Target, a bacterial type II toxin-antitoxin system RelE/ParE family toxin: MSYRAEYTPLFGSNLIRYAGLRGRIFRRVKRVLENPYHNTERLGHEPGQANLRGCRSARIDRNFRLVFVICEECRAVPECEYCFCEGLPDQTVVFLTVGTHERAYALRESEAEYDQ

Starting nanobody, numbered sequentially along its chain: QVQLVESGGGLVQPGGSLRLSCAASGFTFSDYNMNWYRQVPGQGLEWVTSIAVSGGTQYADSVKGRFTVSRDNPKSTVSLQMNSLKPEDTGVYYCMARRATITRIRHWGQGTQVTVSS

In silico complex, binder last:
């Protein structure tokens, strides 16, 4: 059974940035939605980089990656910082970003003053 | 300062009910998705339920049909109605706020103890 897709605003911005790759991106999105556990990589937390525990990536080609969460998976990872699944059912994939290997794993935060 | 303060925990017999509340201050509550987690003795944190800024809810299978999460944006509170309580529901219940944009901003409460015992 195919998964539902949700897309963050960051993902949408990167579709615009990489408009020439949109066909490839959505072909890979389709395959992720057919089985998001197959040919995808669990991400972790490398020192000095964004904490991606609870997220996964899928290779589009040698240089480009999809970064996403599977809602039933990321809810079980309390330290996941990007599990934006609070109103979404199981069998939903939230696509967080797409980009080159270096850019995709950096995940931009909105510029924010922390609430104080 | 940012604060999340849980209340309403206590000792209850199996089959009983409790209502937990989480009061938020120091941030724009309506911009945050709210979550309940619990720490069961001898185990790690377990997700219980979430309520999004839209009002959409999700529940762990172990609590579906027994627990109801709600939010009151004017009062900056999220509540958890727990019915038909079981000994397995014993633990420290934490609320957690996650900003509803792609950021790492999360806030945790101090926890409230729920004990379900004969």
């Amino acid at each position: 059974m195919s998964y539902r897709a949700e897309y963050t605003p960051l993902f949408g911005s990167n579709l615009i940035r990489y408009a020439g790759l949109r066909g490839r991106i959505f072909r890979r999105v389709k395959r992720v939605l057919e089985n998001p556990y197959h040919n995808t990589e669990r991400l972790g937390h490398e020192p000095g980089q964004a904490n991606l525990r609870g997220c996964r990536s899928a290779r589009i080609d040698r240089n480009f990656r999809l970064v996403f969460v599977i809602c039933e998976e990321c809810r079980a990872v309390p330290e996941c910082e990007y599990c934006f699944c609070e109103g979404l059912p199981d069998q939903t994939v939230v696509f967080l970003t797409v980009g080159t290997h270096e850019r995709a794993y950096a995940l931009r935060e909105s510029e924010a003053e922390y609430d104080q | 300062q940012v604060q999340l303060v849980e209340s309403g925990g206590g000792l209850v017999q199996p089959g009983g009910s409790l209502r937990l509340s989480c009061a938020a201050s120091g941030f724009t509550f309506s911009d945050y998705n709210m979550n309940w987690y619990r720490q069961v003795p001898g185990q790690g944190l377990e997700w219980v339920t979430s309520i999004a800024v839209s009002g959409g809810t999700q529940y762990a299978d172990s609590v579906k049909g027994r627990f109801t999460v709600s939010r009151d944006n004017p009062k900056s509170t999220v509540s958890l109605q727990m019915n038909s309580l079981k000994p397995e529901d014993t633990g420290v219940y934490y609320c957690m706020a996650r900003r509803a944009t792609i950021t790492r901003i999360r806030h945790w409460g101090q926890g409230t103890q729920v004990t379900v015992s004969s």

All structures and binding changes here are computed predictions, not measurements.

## Round 1

Problem: Binder S50 contacts target E86; binder R98 salt-bridges E86 and hydrogen-bonds to the target backbone at E81 and C83. Is S50N+R98S predicted to be enhancing, neutral, or detrimental?

Solution: Strongly detrimental, with no reliable pose. Losing arginine's charge and reach is a likely contributor.

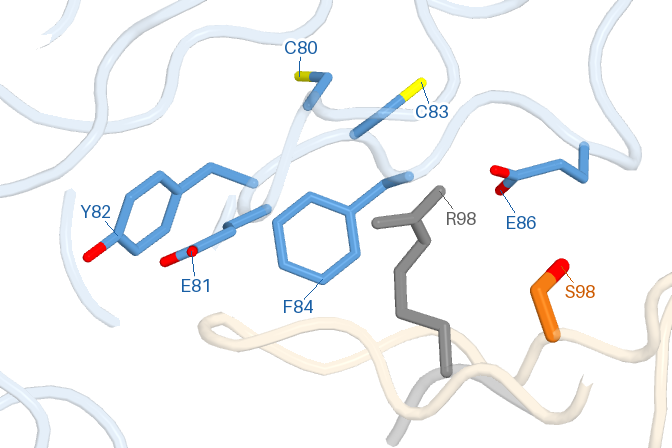
R98S near target E81, C83 and E86, with the old side chain gray, the new orange and target residues blue. Here and below, any dashes link polar atoms that lie close in one sampled model; the description keeps to bonds found in a majority of the models.

## Round 2

Problem: Binder Q58 lies against target G87 and L88, while R98 pairs with target E86. What affinity change is expected for Q58R+R98N?

Solution: A large predicted decrease, without convincing docking. An arginine at 58 apparently cannot replace the one at 98.

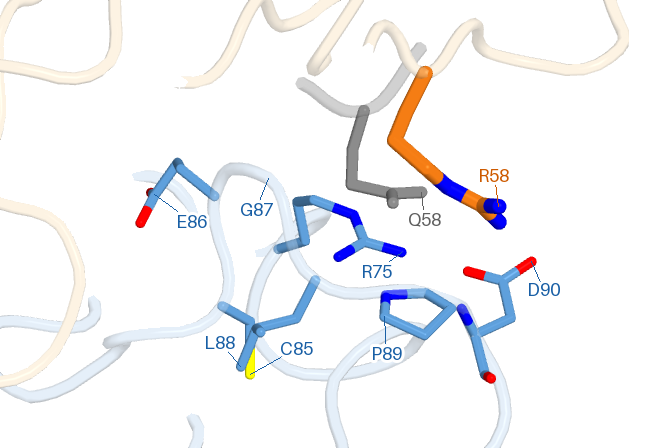
Q58R beside target G87 and L88.

## Round 3

Problem: Binder T28 has no stable contact; Q58 meets target G87 and L88. Is T28L+Q58D a downgrade from the incumbent, the best design so far?

Solution: Yes, a steep predicted downgrade, leaving the pose uncertain. Aspartate may be repelled by target E86 and D90.

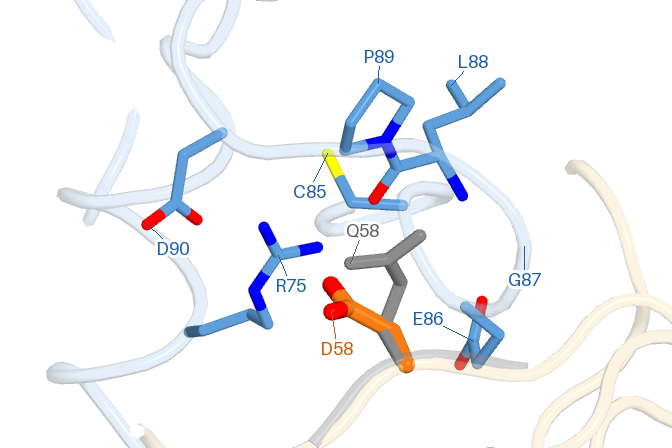
Q58D overlaid on the earlier pose, near target E86, L88 and D90.

## Round 4

Problem: Binder N35 hydrogen-bonds to target E86; T28 lacks a steady partner. Claim: T28L+N35L and the incumbent are predicted to bind about equally. True or false?

Solution: False; modelled binding is far worse. No dependable pose emerges, perhaps because leucine cannot hydrogen-bond to the carboxylate.

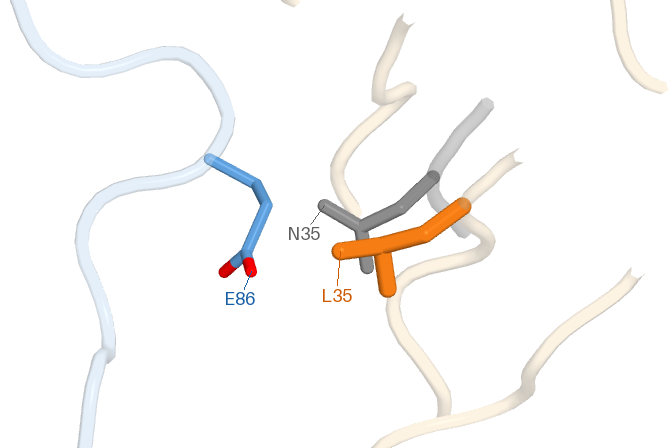
N35L beside target E86.

## Round 5

Problem: Binder N33 hydrogen-bonds to target E86, which binder A52 also touches. Classify N33V+A52L: enhancing, neutral, or detrimental?

Solution: Predicted to be severely detrimental, with docking unresolved. These hydrophobic side chains may crowd the glutamate while removing a polar partner.

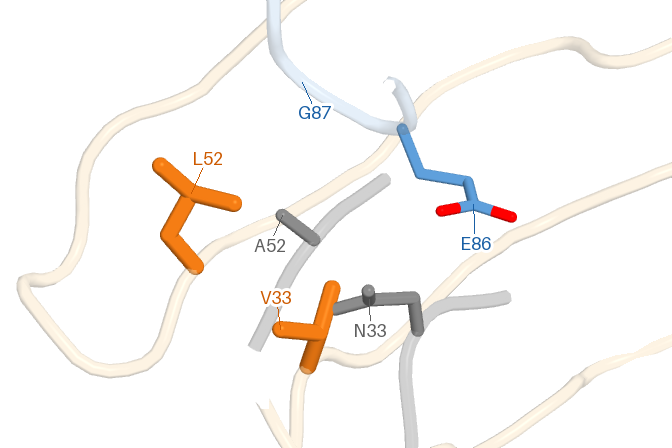
N33V+A52L near target E86 and G87.

## Round 6

Problem: Binder S54 makes no lasting contact; I102 rests against target L10, F84 and L96. What affinity change is expected for S54D+I102L?

Solution: A predicted increase, and both substitutions carry forward. L102 meets target T8 and F84, while D54 has no steady partner. Binder R104 gains a salt bridge to target E81, although N33's hydrogen bond and A52's packing with target E86 lapse. Leucine's different branching may reseat CDR3, the third binding loop, but neither substitution is tested alone.

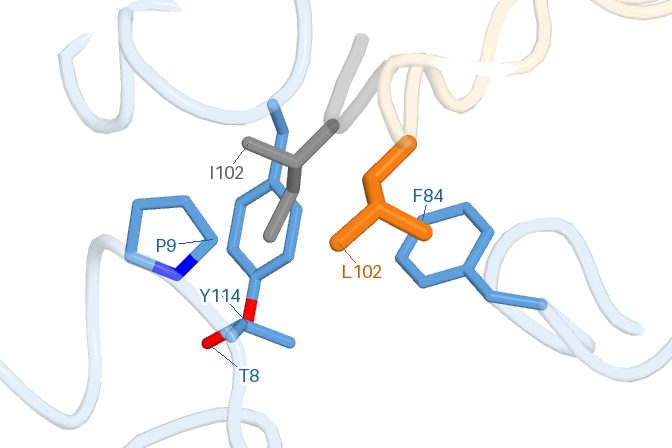
I102L near target T8 and F84, with the old binder overlaid on the new pose.

## Round 7

Problem: Binder G56 grazes target E86, and T101 grazes target Y114. Should G56A+T101W be considered a downgrade?

Solution: No, a predicted upgrade and the new incumbent. A56 contacts target G87, W101 lies against target E6, T8 and F84, and binder R99 gains a salt bridge to target D115. The added methyl and broad indole ring may both fill unused space.

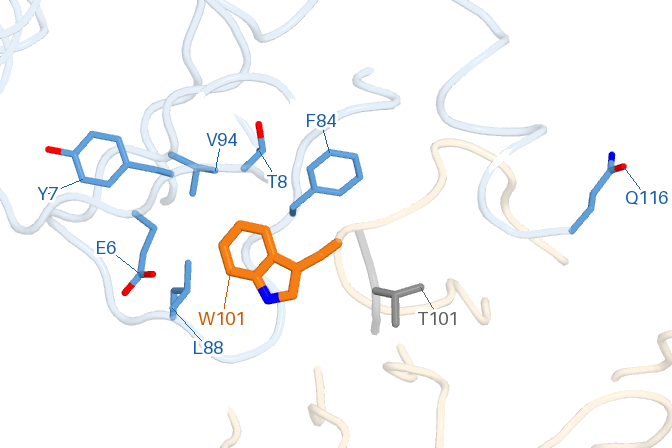
T101W among target E6, T8 and F84.

## Round 8

Problem: Binder N35 and R98 both engage target E86. Claim: N35S+R98N matches the incumbent's predicted binding. True or false?

Solution: False; predicted binding is much worse, with no trustworthy pose. The shorter side chains probably fall short of the glutamate.

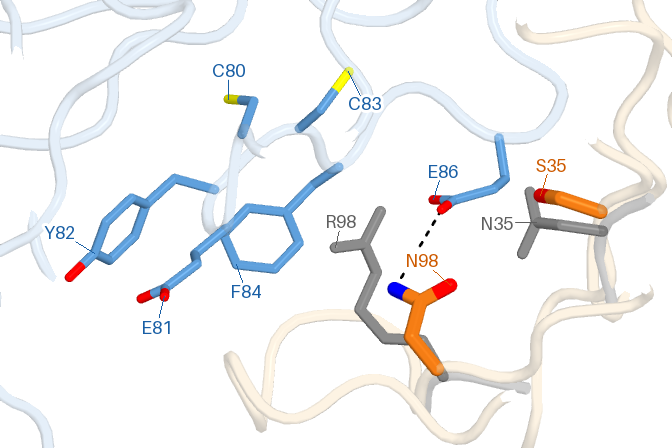
N35S+R98N near target E81, C83 and E86.

## Round 9

Problem: Binder A52 brushes target E86 and G87; R99 salt-bridges target D115. Is A52S+R99G enhancing, neutral, or detrimental?

Solution: Neutral in prediction, so the incumbent stays. S52 keeps the light contacts, while G99 loses the bridge and skims target F84. That bridge may be dispensable, or offset by binder R98's added packing against target C83 and E86.

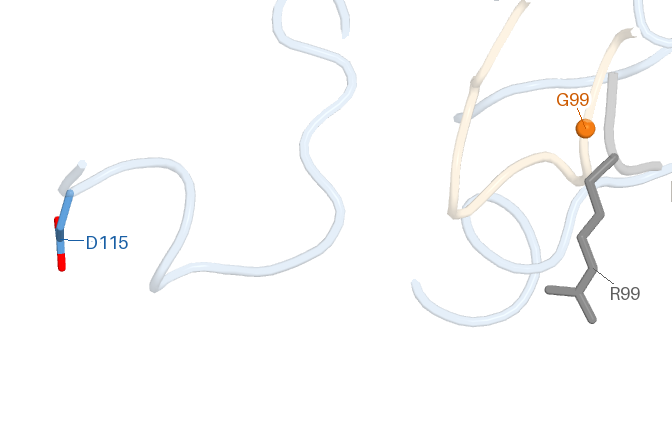
R99G near target D115.

## Round 10

Problem: Binder R99 pairs with target D115, A100 has no steady partner, and R106 hydrogen-bonds to target P78's backbone. What affinity change is expected for R99K+A100P+R106K?

Solution: None to speak of is predicted, and the incumbent remains. K99 and P100 make no stable contacts, while K106 bonds to target C80's backbone. Again, R99's bridge seems optional.

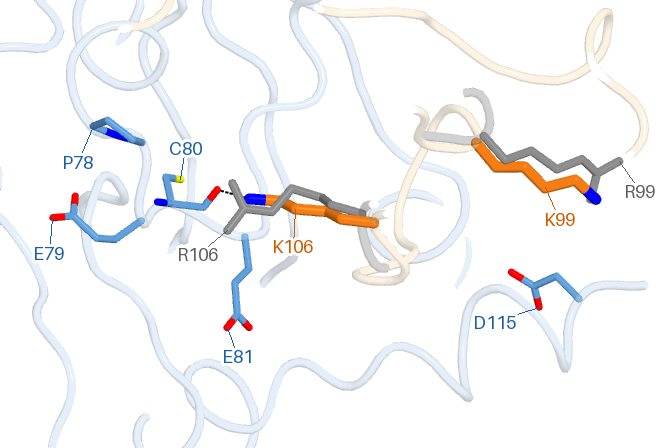
R99K+R106K near target P78, C80 and D115.

## Round 11

Problem: Binder S50 touches target E86, Q58 hydrogen-bonds to target L88's backbone, and R99 pairs with target D115. Is S50Y+Q58V+R99S a downgrade?

Solution: Yes, a large predicted downgrade, without a settled pose. Since other R99 replacements are tolerated, tyrosine's bulk or the loss of glutamine's hydrogen bond seems the likelier cause.

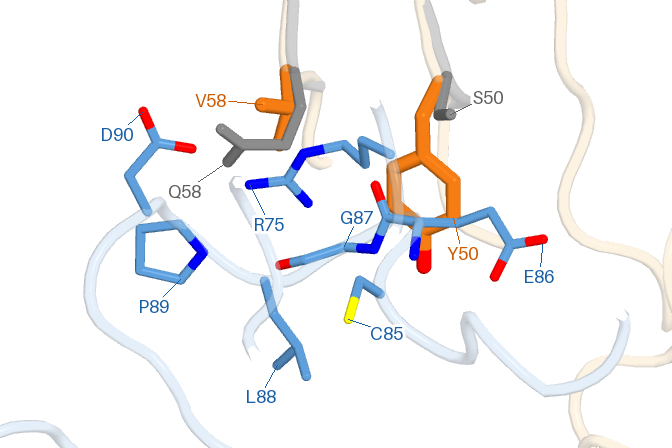
S50Y+Q58V overlaid on the earlier pose, near target E86 and L88.

## Round 12

Problem: Binder Y32 brushes target D115; R98 holds target E81, C83, F84 and E86. Claim: Y32W+R98P leaves predicted binding about equal. True or false?

Solution: False; computed binding is far worse, and placement is uncertain. Proline cannot supply arginine's polar contacts and may distort the loop.

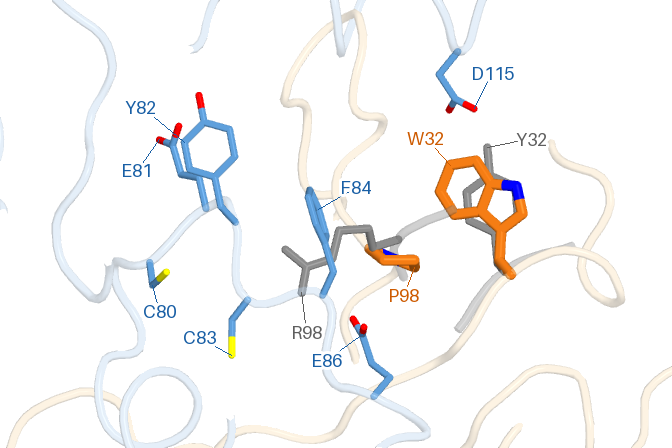
Y32W+R98P overlaid on the earlier pose, near target C83, E86 and D115.

## Round 13

Problem: Binder N33 hydrogen-bonds to target E86, A52 skims target E86 and G87, and L102 now contacts target Y114. Classify N33F+A52V+L102M: enhancing, neutral, or detrimental?

Solution: Highly detrimental in prediction, with no credible pose. Hydrophobic bulk around the glutamate is again suspect; methionine's share is unknown.

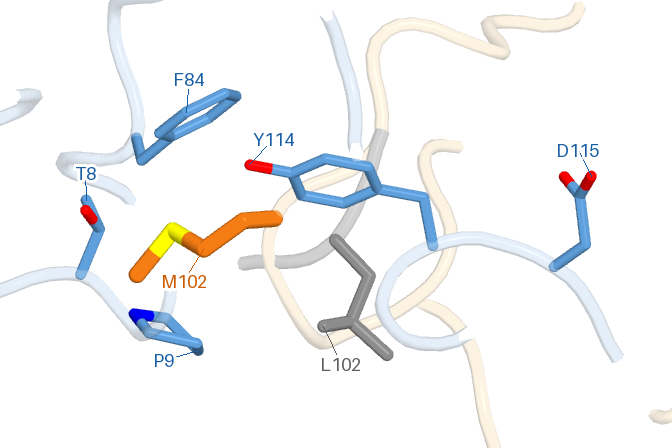
L102M near target F84 and Y114.

## Round 14

Problem: Binder A100 and I105 lack steady contacts; R106 bonds to target P78's backbone. What affinity change is expected for A100P+I105Y+R106K?

Solution: A predicted increase, and all three carry forward. Y105 rests against target D115, while P100 and K106 have no stable partners. Binder T103 gains packing against target E81, Y82 and F84; R99 releases target D115, and R104 stops packing against target E81. Tyrosine may offer a broader surface while proline stiffens the loop. Round 10 hints that tyrosine matters, but it also includes R99K, so credit remains shared.

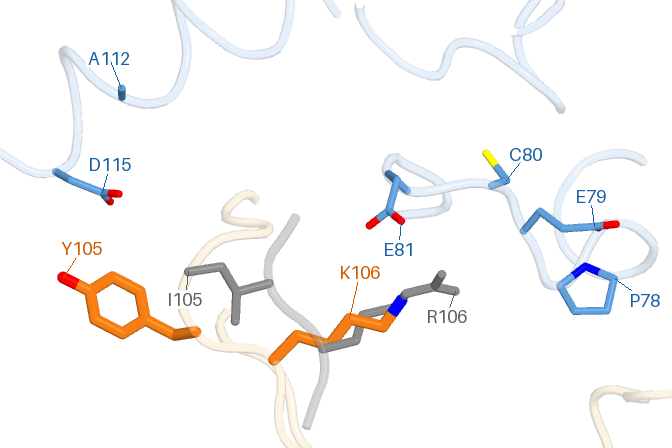
I105Y+R106K near target P78 and D115.

## Round 15

Problem: Binder N33 hydrogen-bonds to target E86, and Y105 contacts target D115. Should N33R+Y105R be considered a downgrade?

Solution: Yes, a severe predicted downgrade, without reliable docking. Despite complementary charge, arginine may be too long for the space beside the glutamate.

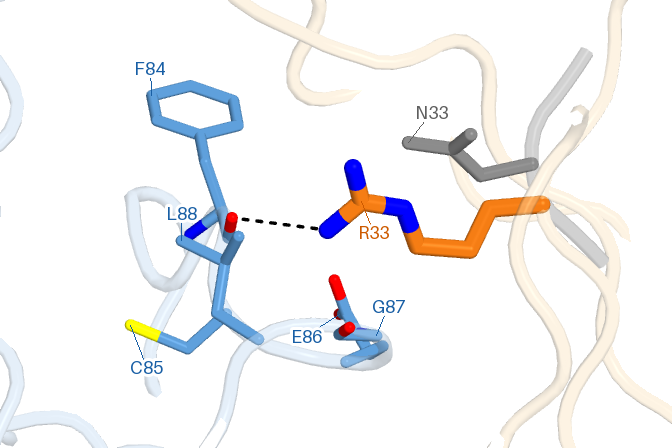
N33R beside target E86.

## Round 16

Problem: Binder S50 contacts target E86, L102 now grazes target F84, E111, Y114 and D115, and R104 salt-bridges target D115. Claim: S50I+L102E+R104K matches the incumbent's predicted binding. True or false?

Solution: False; modelled binding is much worse, with no clear pose. Isoleucine may crowd target E86, and the new glutamate may repel its acidic neighbors.

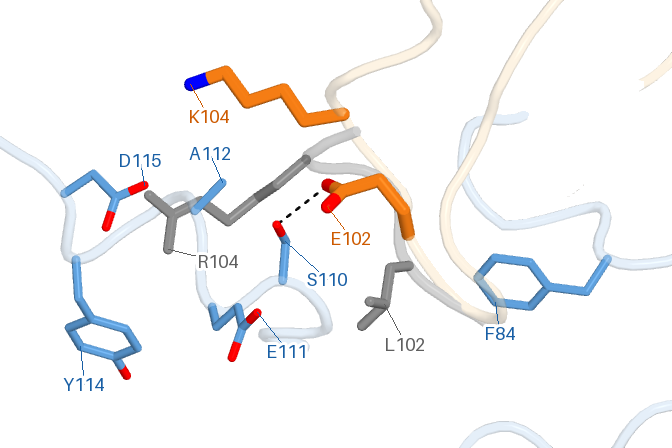
L102E+R104K near target E111, Y114 and D115.

## Round 17

Problem: Binder S50 touches target E86; T103 nestles against target E81, Y82 and F84 and hydrogen-bonds to target E111. Is S50R+T103R enhancing, neutral, or detrimental?

Solution: Predicted to be strongly detrimental. The pose shifts: R50 bonds to target E86's backbone, and R103 salt-bridges target E81 and E109. However, binder N33 and N35 lose their hydrogen bonds to target E86, and position 103 leaves target E111. These losses probably outweigh the new charge pairs.

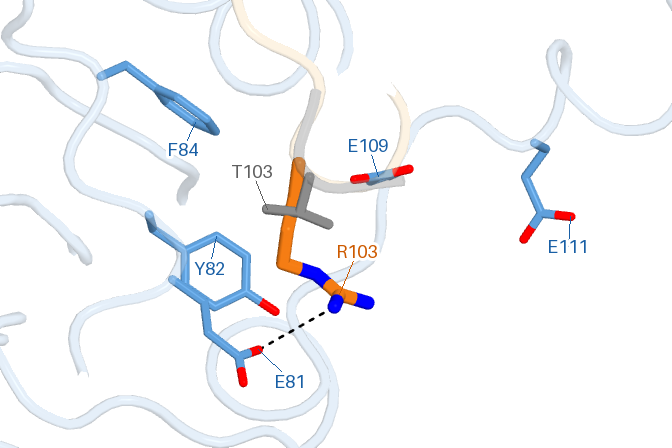
T103R among target E81, E109 and E111.

## Round 18

Problem: Binder Q58 meets target G87 and L88, while R98 and R104 salt-bridge target E86 and D115, respectively. What affinity change is expected for Q58Y+R98H+R104H?

Solution: A large predicted decrease, with docking unresolved. Histidine, shorter and mostly uncharged, probably sustains neither bridge.

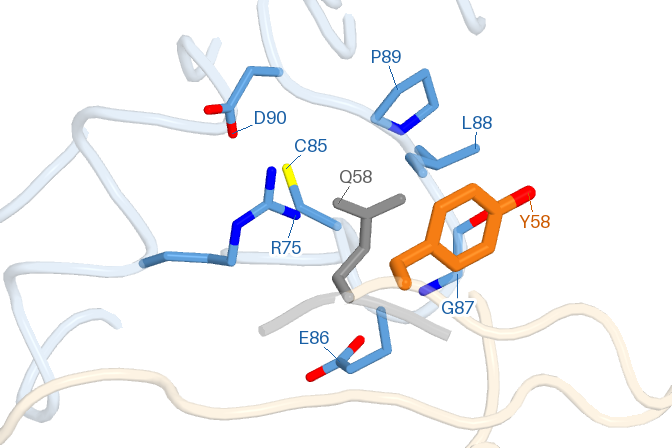
Q58Y beside target G87 and L88.

## What the predictions favor

The best design, from round 14, carries S54D+G56A+A100P+T101W+I102L+I105Y+R106K and is predicted to bind far better than the start.

Final sequence: QVQLVESGGGLVQPGGSLRLSCAASGFTFSDYNMNWYRQVPGQGLEWVTSIAVDGATQYADSVKGRFTVSRDNPKSTVSLQMNSLKPEDTGVYYCMARRPWLTRYKHWGQGTQVTVSS

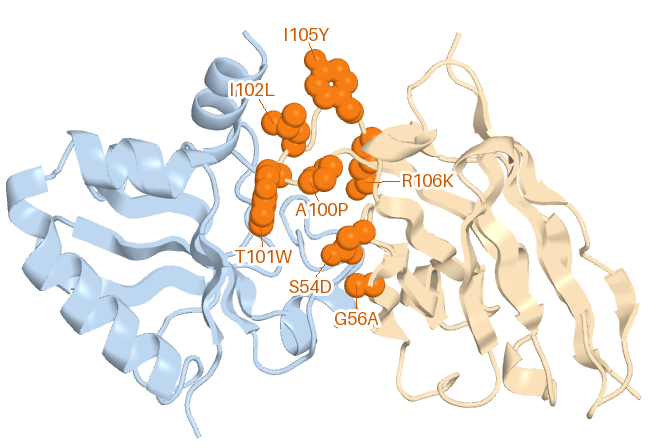
The final complex, with the target pale blue, the binder pale orange and side chains that differ from the start as orange spheres.

The predictions favor a compact polar site around target E86: asparagines at binder 33 and 35, small residues at 50 and 52, and arginine at 98 to pair with the charge and grip the neighboring backbone. Binder A56 and Q58 cover target G87 and L88, while framework Y37, L45 and W47 supply hydrophobic surface against target P78 and R75.

In CDR3, they favor a large aromatic at 101 against target T8, P9 and F84, leucine at 102, a compact hydrogen-bonding threonine at 103, and R104 and Y105 beside target D115. Position 99 appears tolerant.

Although inferred from combined substitutions, the predictions argue against replacing binder R98, crowding target E86 with hydrophobic or long side chains, even positive ones, and placing acids at binder 58 or 102.